# Side-chain swaps in a nanobody against an AbrB/MazE/SpoVT family protein

A protein surface that mixes hydrophobic side chains, charged groups and exposed backbone poses a chemical problem: a binder has to cover the greasy parts while replacing the hydrogen bonds that polar groups lose when water is displaced. The target here is an AbrB/MazE/SpoVT family DNA-binding domain-containing protein from Microbacterium, and the binder is a 121-residue nanobody.

Target sequence: MSGLLVHGPRMIGARRQLSIPRRVLVSAGIEVPGRVRFEVAEGVVCVRRAEEGEEGAQMVSKVGQLVTPPWVMQTLGVGVGGAIYARPRADAVVEVLAGSRLQFELEGAA

Starting nanobody: QVQLQESGGGLVQAGGSLRLSCTYSGQDFEILAMGWFRQAPGKERETVATIIGADGYTQYADAVKGRFTISRDNAKDTVYLEMNSLKPEDTAVYYCASRSLGYGYGVSTNWGQGTQVTVSS

Computed backbone of the complex, before any changes:
């Protein structure tokens, strides 16, 4: 039982590479290496297991590397060098969170 | 909604040590990050230490580096702040805070009520 479930940070590389740790993908039920795709559900960006021939599918490498589509970066509001956290779910889904969502806001100075 | 309860504050002489505890509870939430913050009279609230994500990524204010340690015990739903080599300048109300995700809601910040730490010279 864990009280803190997100993993990271991971930075998006210059060629939009993103490495989600193998342990995070496997814990969600995603085979590594394996076929995945990005999608949005209820405003949440996710990586999930994909079927062969599915539109937008890509292979995640044995070390958990995949390519972040530009639409995903736009949806998350992050660019190259931006921080990403991964949150494994059941049923072969990993949620992807922009690092800004984990920052505390302090009052008083601004 | 997350509920936070701090404990462990008190009066201590300079050079002494204290351990603060923050127990979190409630339903329908997932903790993304926890932190300790402090506010001295007449001053703005400032960050003391944070611990982010399952990997336990920690950050500390410069003024407390080497003296304070943030840690967590997931089995007890508790975050700690171990404070060593305390100075009168550490006198403040210390607050625990969480960044948490609720079902059907976005990420929110929740604050405890605070615990007083007073360091006498």
């Amino acid at each position: 039982m864990s009280g803190l479930l997100v993993h990271g940070p991971r930075m998006i590389g210059a060629r939009r590479q993103l490495s989600i740790p193998r342990r995070v993908l496997v814990s969600a039920g995603i085979e590594v290496p394996g076929r995945v795709r990005f999608e949005v559900a209820e405003g949440v960006v996710c990586v999930r297991r994909a079927e062969e021939g599915e539109e937008g599918a890509q292979m995640v490498s044995k070390v958990g590397q995949l390519v972040t589509p530009p639409w995903v970066m736009q949806t998350l509001g992050v660019g190259v060098g931006g921080a990403i956290y991964a949150r494994p779910r059941a049923d072969a889904v990993v949620e992807v969170l922009a690092g800004s969502r984990l920052q505390f806001e302090l009052e008083g100075a601004a | 909604q997350v509920q936070l309860q701090e404990s462990g504050g008190g009066l201590v002489q300079a050079g002494g040590s204290l351990r603060l505890s923050c127990t979190y509870s409630g339903q329908d939430f997932e903790i993304l990050a926890m932190g300790w913050f402090r506010q001295a009279p007449g001053k703005e609230r400032e960050t003391v230490a944070t611990i982010i994500g399952a990997d336990g990524y920690t950050q500390y204010a410069d003024a407390v580096k080497g003296r304070f340690t943030i840690s967590r015990d997931n089995a007890k739903d508790t975050v700690y702040l171990e404070m060593n080599s305390l100075k009168p300048e550490d006198t403040a109300v210390y607050y625990c805070a969480s960044r948490s995700l609720g079902y059907g809601y976005g990420v929110s910040t929740n604050w405890g009520q605070g615990t007083q730490v007073t360091v006498s010279s």

All structures and binding effects described here are computed predictions, not experimental findings. Numbering is sequential along each chain, and residues belong to the binder unless labelled as the target's. The starting design has no reliably predicted position on the target.

(1) The variant with aspartate in place of Leu32, in CDR1, is predicted to bind far more tightly than the starting design. A defined complex emerges, in which Asp32 forms a salt bridge with target Arg87, hydrogen-bonds to the backbone of target Val6 and rests against target Val6 and Leu102. A leucine side chain can make neither polar bond, which likely explains the gain. The swap is kept.

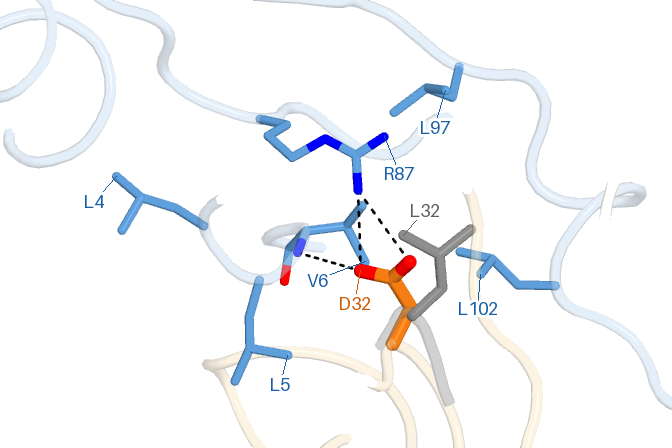
Aspartate in place of Leu32 near target Val6, Arg87 and Leu102, with the old side chain gray, the new one orange and target residues blue. These views use one predicted model apiece and draw its polar contacts as dashes; the text counts only contacts that most of the models share.

(2) With arginine in place of Gly35, in CDR1, the modelled binder appears to bind far less tightly than the best design so far. Gly35 only grazes target Phe104, and the variant cannot be placed with confidence. A long, charged side chain probably does not fit beside that ring.

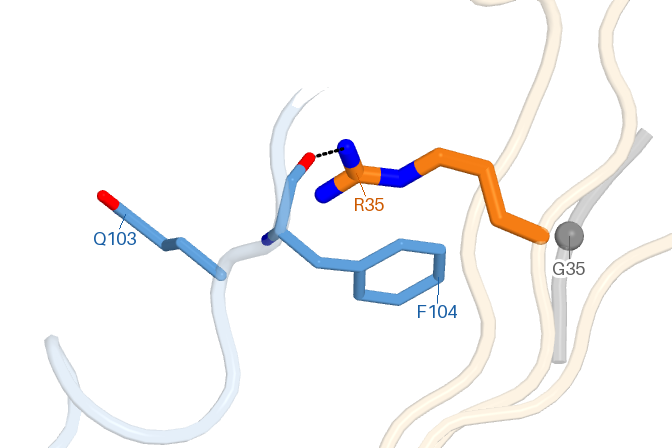
Arginine in place of Gly35, with target Gln103 and Phe104.

(3) Leucine in place of Phe29 (CDR1), with asparagine in place of Tyr103 (CDR3), probably makes little difference to predicted binding. Neither residue at 29 makes lasting contact. Position 103 trades packing against target Arg89 for a backbone hydrogen bond to it, while Ala54 loses target Leu5 and Leu101 loses its backbone bond to target Arg87. Neither ring seems essential, but the swaps are not kept.

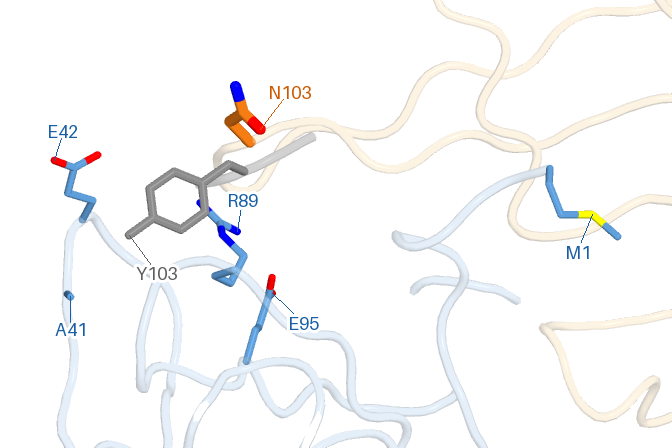
Asparagine in place of Tyr103, with target Glu42, Arg89 and Glu95.

(4) What asparagine in place of Ile52 (CDR2) and glycine in place of Ser98 (CDR3) are expected to do to binding is weaken it greatly. Ile52 lies against target Tyr85 and Leu102, and Ser98 skims target Phe104; the variant has no dependable placement. Lost hydrophobic packing or a looser CDR3 could be responsible.

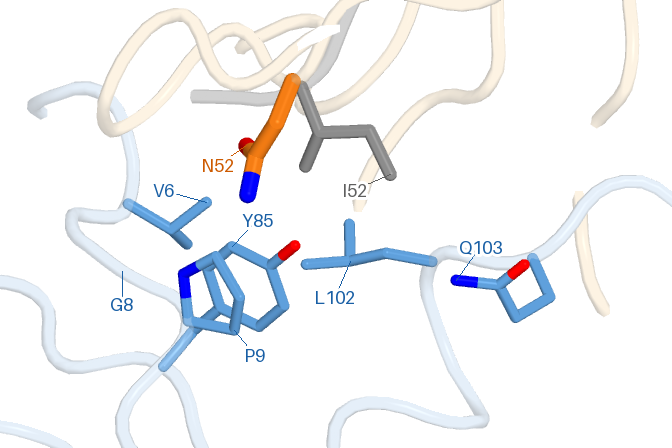
Asparagine in place of Ile52, overlaid on the earlier design's pose, with target Tyr85 and Leu102.

(5) The variant with methionine in place of Asp55, in CDR2, is predicted to bind less tightly. Asp55 forms a salt bridge with target Arg23 and a hydrogen bond to the backbone of target Gly8. Methionine merely brushes both, suggesting that this spot favors a carboxylate.

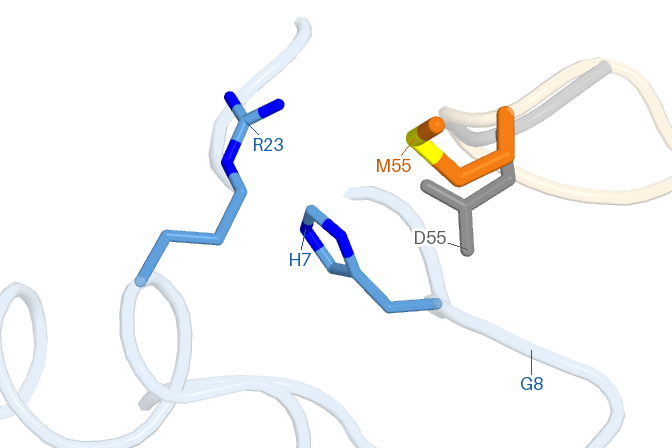
Methionine in place of Asp55, with target Gly8 and Arg23.

(6) With threonine in place of Phe29 and methionine in place of Gly106 (CDR3), modelled binding appears weaker. Thr29 gains a faint contact with target Ser2, while position 106 loses one with target Arg101. Asp32 also loses its hydrogen bond to target Val6, a possible cause that cannot be assigned to either swap.

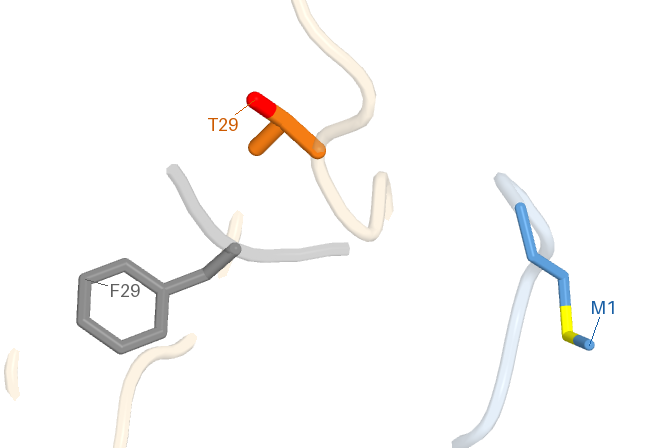
Threonine in place of Phe29, with target Met1.

(7) Phenylalanine in place of Gly35, with leucine in place of Thr50 (CDR2), probably impairs predicted binding severely. Both original residues touch target Phe104, Gly35 only lightly. In the variant the binder shifts: Phe35 just reaches target Leu102, Leu50 has no stable partner, Ala97 leaves target Phe104, and Arg99 loses its bond to the backbone of target Gln103. The added bulk may crowd out the target's ring.

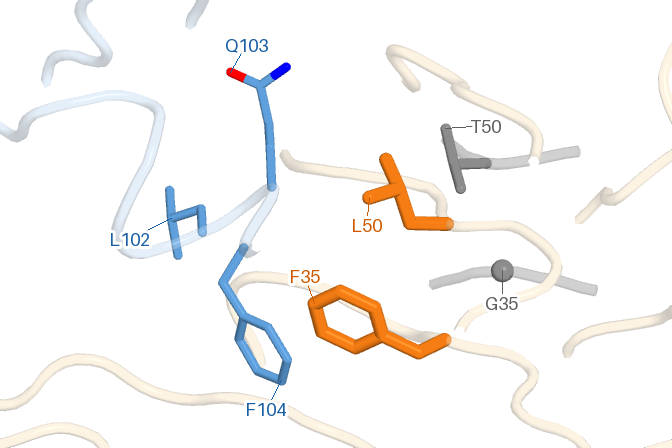
Phenylalanine in place of Gly35 and leucine in place of Thr50, with target Leu102, Gln103 and Phe104.

(8) The computed effect of serine in place of Ala54 (CDR2) and phenylalanine in place of Tyr103 is to weaken binding greatly. Ser54 keeps alanine's packing against target Leu5 and its backbone pairing with target Val6, but hydrogen-bonds to target His7 instead of packing there. Phe103 still meets target Arg89. Asp32 loses its bond to target Val6, although these modest changes do not fully explain so large a drop.

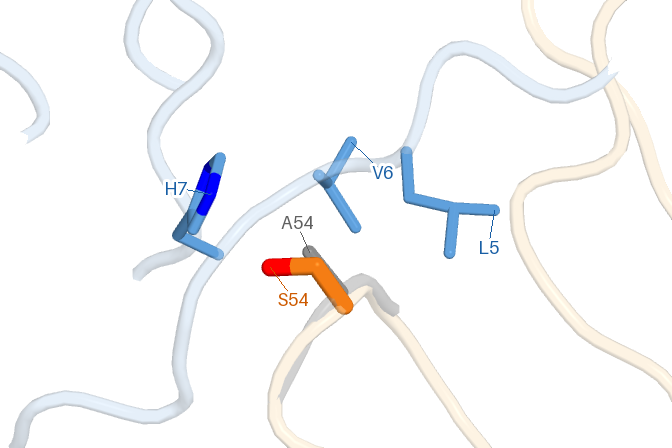
Serine in place of Ala54, with target Leu5, Val6 and His7.

(9) The variant with leucine in place of Ala54 and isoleucine in place of Val107 (CDR3) is expected to bind far less tightly. No reliable complex is predicted. Val107 has only a glancing contact with target Arg101, whereas Ala54 sits close against target residues 5 to 7, so crowding by leucine is the likelier, though unproven, cause.

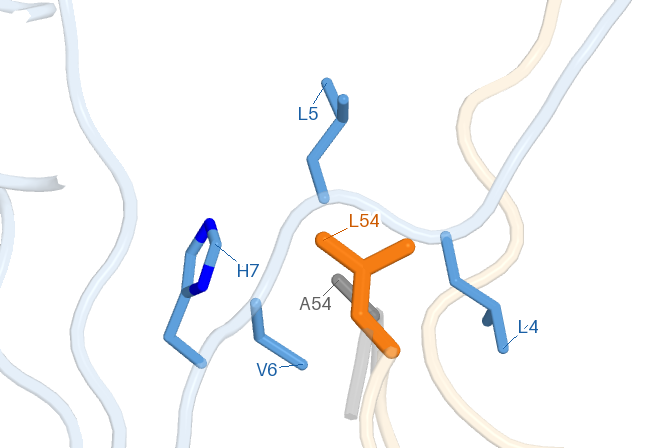
Leucine in place of Ala54, with target Leu5, Val6 and His7.

(10) With glutamate in place of Asp55 and phenylalanine in place of Tyr57, both in CDR2, the modelled binder appears to bind more tightly. Glu55 retains the bonds to target Gly8 and Arg23, and adds packing and a hydrogen bond with target His7. Phe57 rests on target Pro9 as tyrosine does. Glutamate's longer reach may account for the gain, although removing the hydroxyl could contribute. Both swaps join Asp32 in the best design so far.

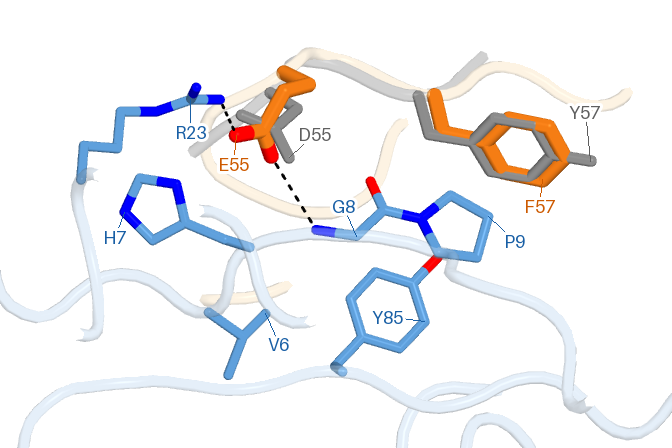
Glutamate in place of Asp55 and phenylalanine in place of Tyr57, with target His7, Gly8, Pro9 and Arg23.

(11) Serine in place of Thr50, with aspartate in place of Gly106, probably improves predicted binding. Ser50 touches target Phe104 less than threonine does, and Asp106 gives up glycine's faint contact with target Arg101. Elsewhere, framework Thr47 gains a hydrogen bond to the backbone of target Glu105 and packing with target Leu106, and Ile52 reaches target Gln103. Ala33, Phe37 and Arg99 lose interactions with target Phe104, Leu106 and Arg101, respectively. The benefit may come indirectly from this resettling. Both swaps are kept.

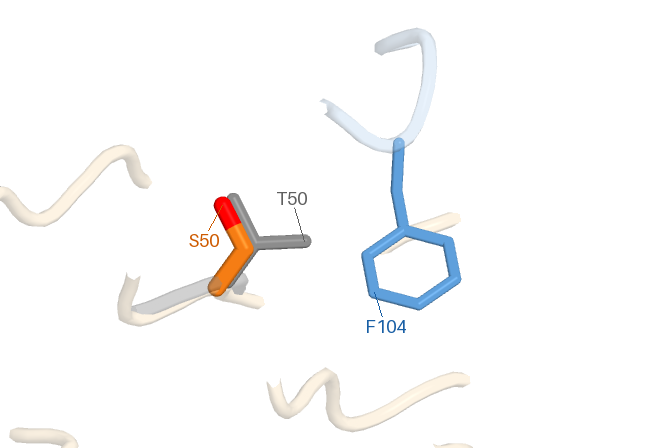
Serine in place of Thr50, with target Phe104.

(12) What aspartate in place of Glu30 (CDR1) and asparagine in place of Asp32 do to computed binding is leave it about as it is. Position 30 moves from target Leu4 and Leu5 to target Gly3. Asn32 preserves the packing and the hydrogen bond to target Val6, and adds target Leu5. Asp32 no longer shows its salt bridge at this stage, so hydrogen bonding may matter more here than charge. Neither swap is kept.

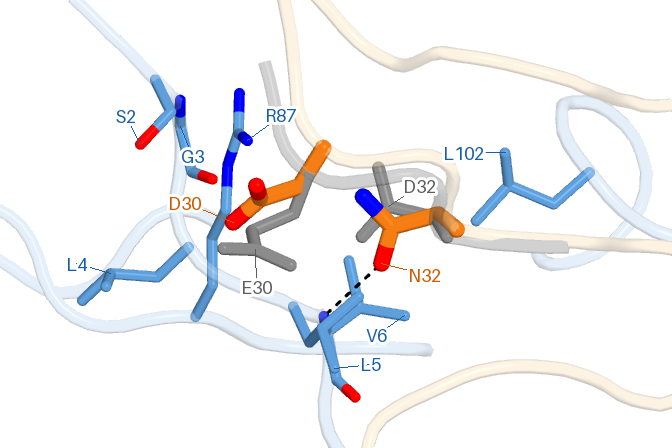
Aspartate in place of Glu30 and asparagine in place of Asp32, with target Gly3, Leu4, Leu5 and Val6.

(13) The variant with threonine in place of Gly35 and isoleucine in place of Leu101 (CDR3) is predicted to bind far less tightly. Thr35 makes fuller contact with target Phe104. Ile101 keeps the backbone bond to target Arg87 and the contact with target Leu97, but its other packing moves from target Arg87 to target Arg101 and Leu102. The contacts give no clear cause, though a side chain at 35 may again be poorly tolerated.

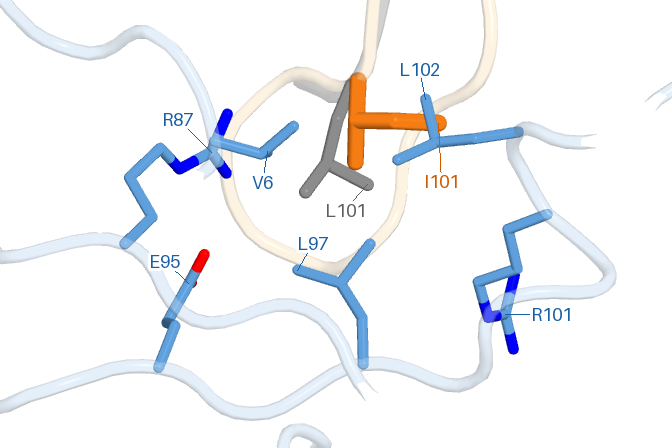
Isoleucine in place of Leu101, with target Arg87, Leu97, Arg101 and Leu102.

(14) With glycine in place of Ala54, modelled binding appears weaker. Backbone pairing with target Val6 survives, but packing against target Leu5 and His7 disappears. Glu55 loses its hydrogen bond to target His7 while gaining a salt bridge with target Arg10. Alanine's methyl group seems to fill a small space and may also steady the loop.

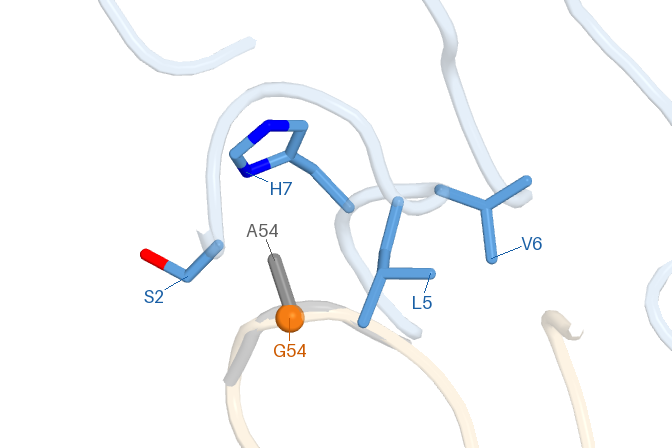
Glycine in place of Ala54, with target Leu5, Val6 and His7.

(15) Arginine in place of Glu30, with aspartate in place of Gly104 (CDR3), probably impairs predicted binding severely. Position 30 gives up target Leu4 and Leu5 and brings a positive charge near target Arg87, making repulsion a plausible contributor. Position 104 remains marginal, beside target Val44. Despite some new packing elsewhere, Asp32 loses its bond to target Val6, and Leu101 and Tyr105 lose packing with target Arg87 and Val96, respectively.

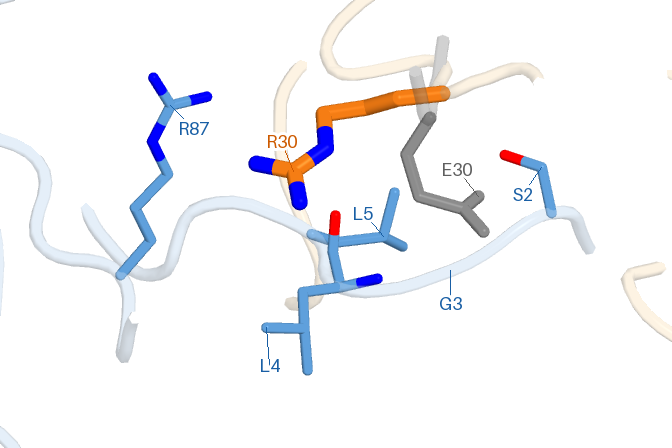
Arginine in place of Glu30, with target Leu4, Leu5 and Arg87.

(16) The expected effect of serine in place of Ala33 (CDR1) and isoleucine in place of Gln59 (CDR2) is to weaken binding greatly. Where alanine only skims target Leu102 and Phe104, serine bonds to the backbone of the first and lies against the second. Position 59 leaves target Leu106 for target Gln103. Leu101 and Tyr105 gain contacts, although Tyr105 stops packing against target Val96. This mixed exchange does not readily explain the loss.

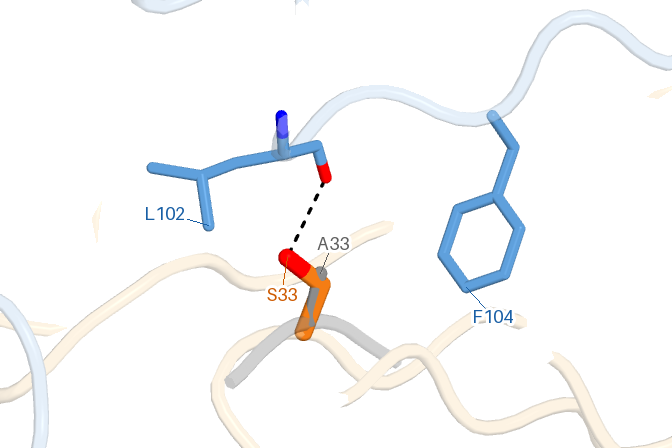
Serine in place of Ala33, with target Leu102 and Phe104.

The best design overall is variant 11, which carries Asp32, Ser50, Glu55, Phe57 and Asp106. It has a confidently modelled interface and is predicted to bind far more tightly than the starting design.

Final nanobody: QVQLQESGGGLVQAGGSLRLSCTYSGQDFEIDAMGWFRQAPGKERETVASIIGAEGFTQYADAVKGRFTISRDNAKDTVYLEMNSLKPEDTAVYYCASRSLGYGYDVSTNWGQGTQVTVSS

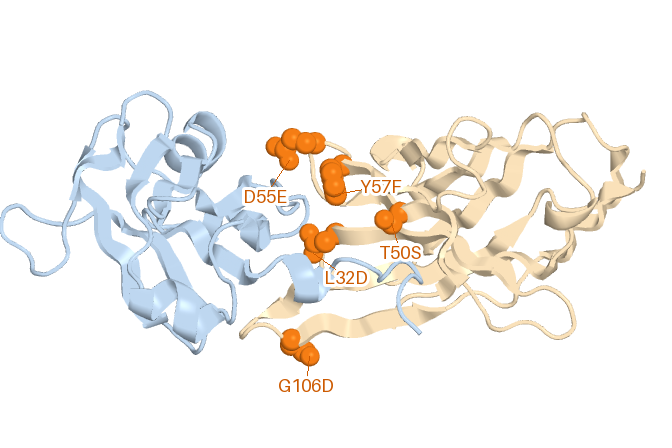
The final complex, with the target pale blue, the binder pale orange and side chains that differ from the start as orange spheres.

The predictions favor a binder that satisfies the target's exposed backbone and packs closely around it. Along target residues 4 to 9, this means a short hydrogen-bonding side chain at 32 (aspartate, or probably asparagine), alanine at 54, and glutamate at 55 together with phenylalanine at 57, with an acidic residue at 30. Hydrophobic Ile52 covers target Tyr85 and Leu102, while Leu101, Gly102 and Tyr105 hydrogen-bond to the target's strands. Around target Phe104, which Phe37, Ala97 and Arg99 contact, the predictions favor glycine at 35 and a small residue at 50.

They disfavor leucine at 32, arginine at 35, glycine at 54 and methionine at 55. Paired swaps suggest, less certainly, avoiding other side chains at 35, added bulk at 50 or 54, a polar residue at 52 or 54, and positive charge near target Arg87.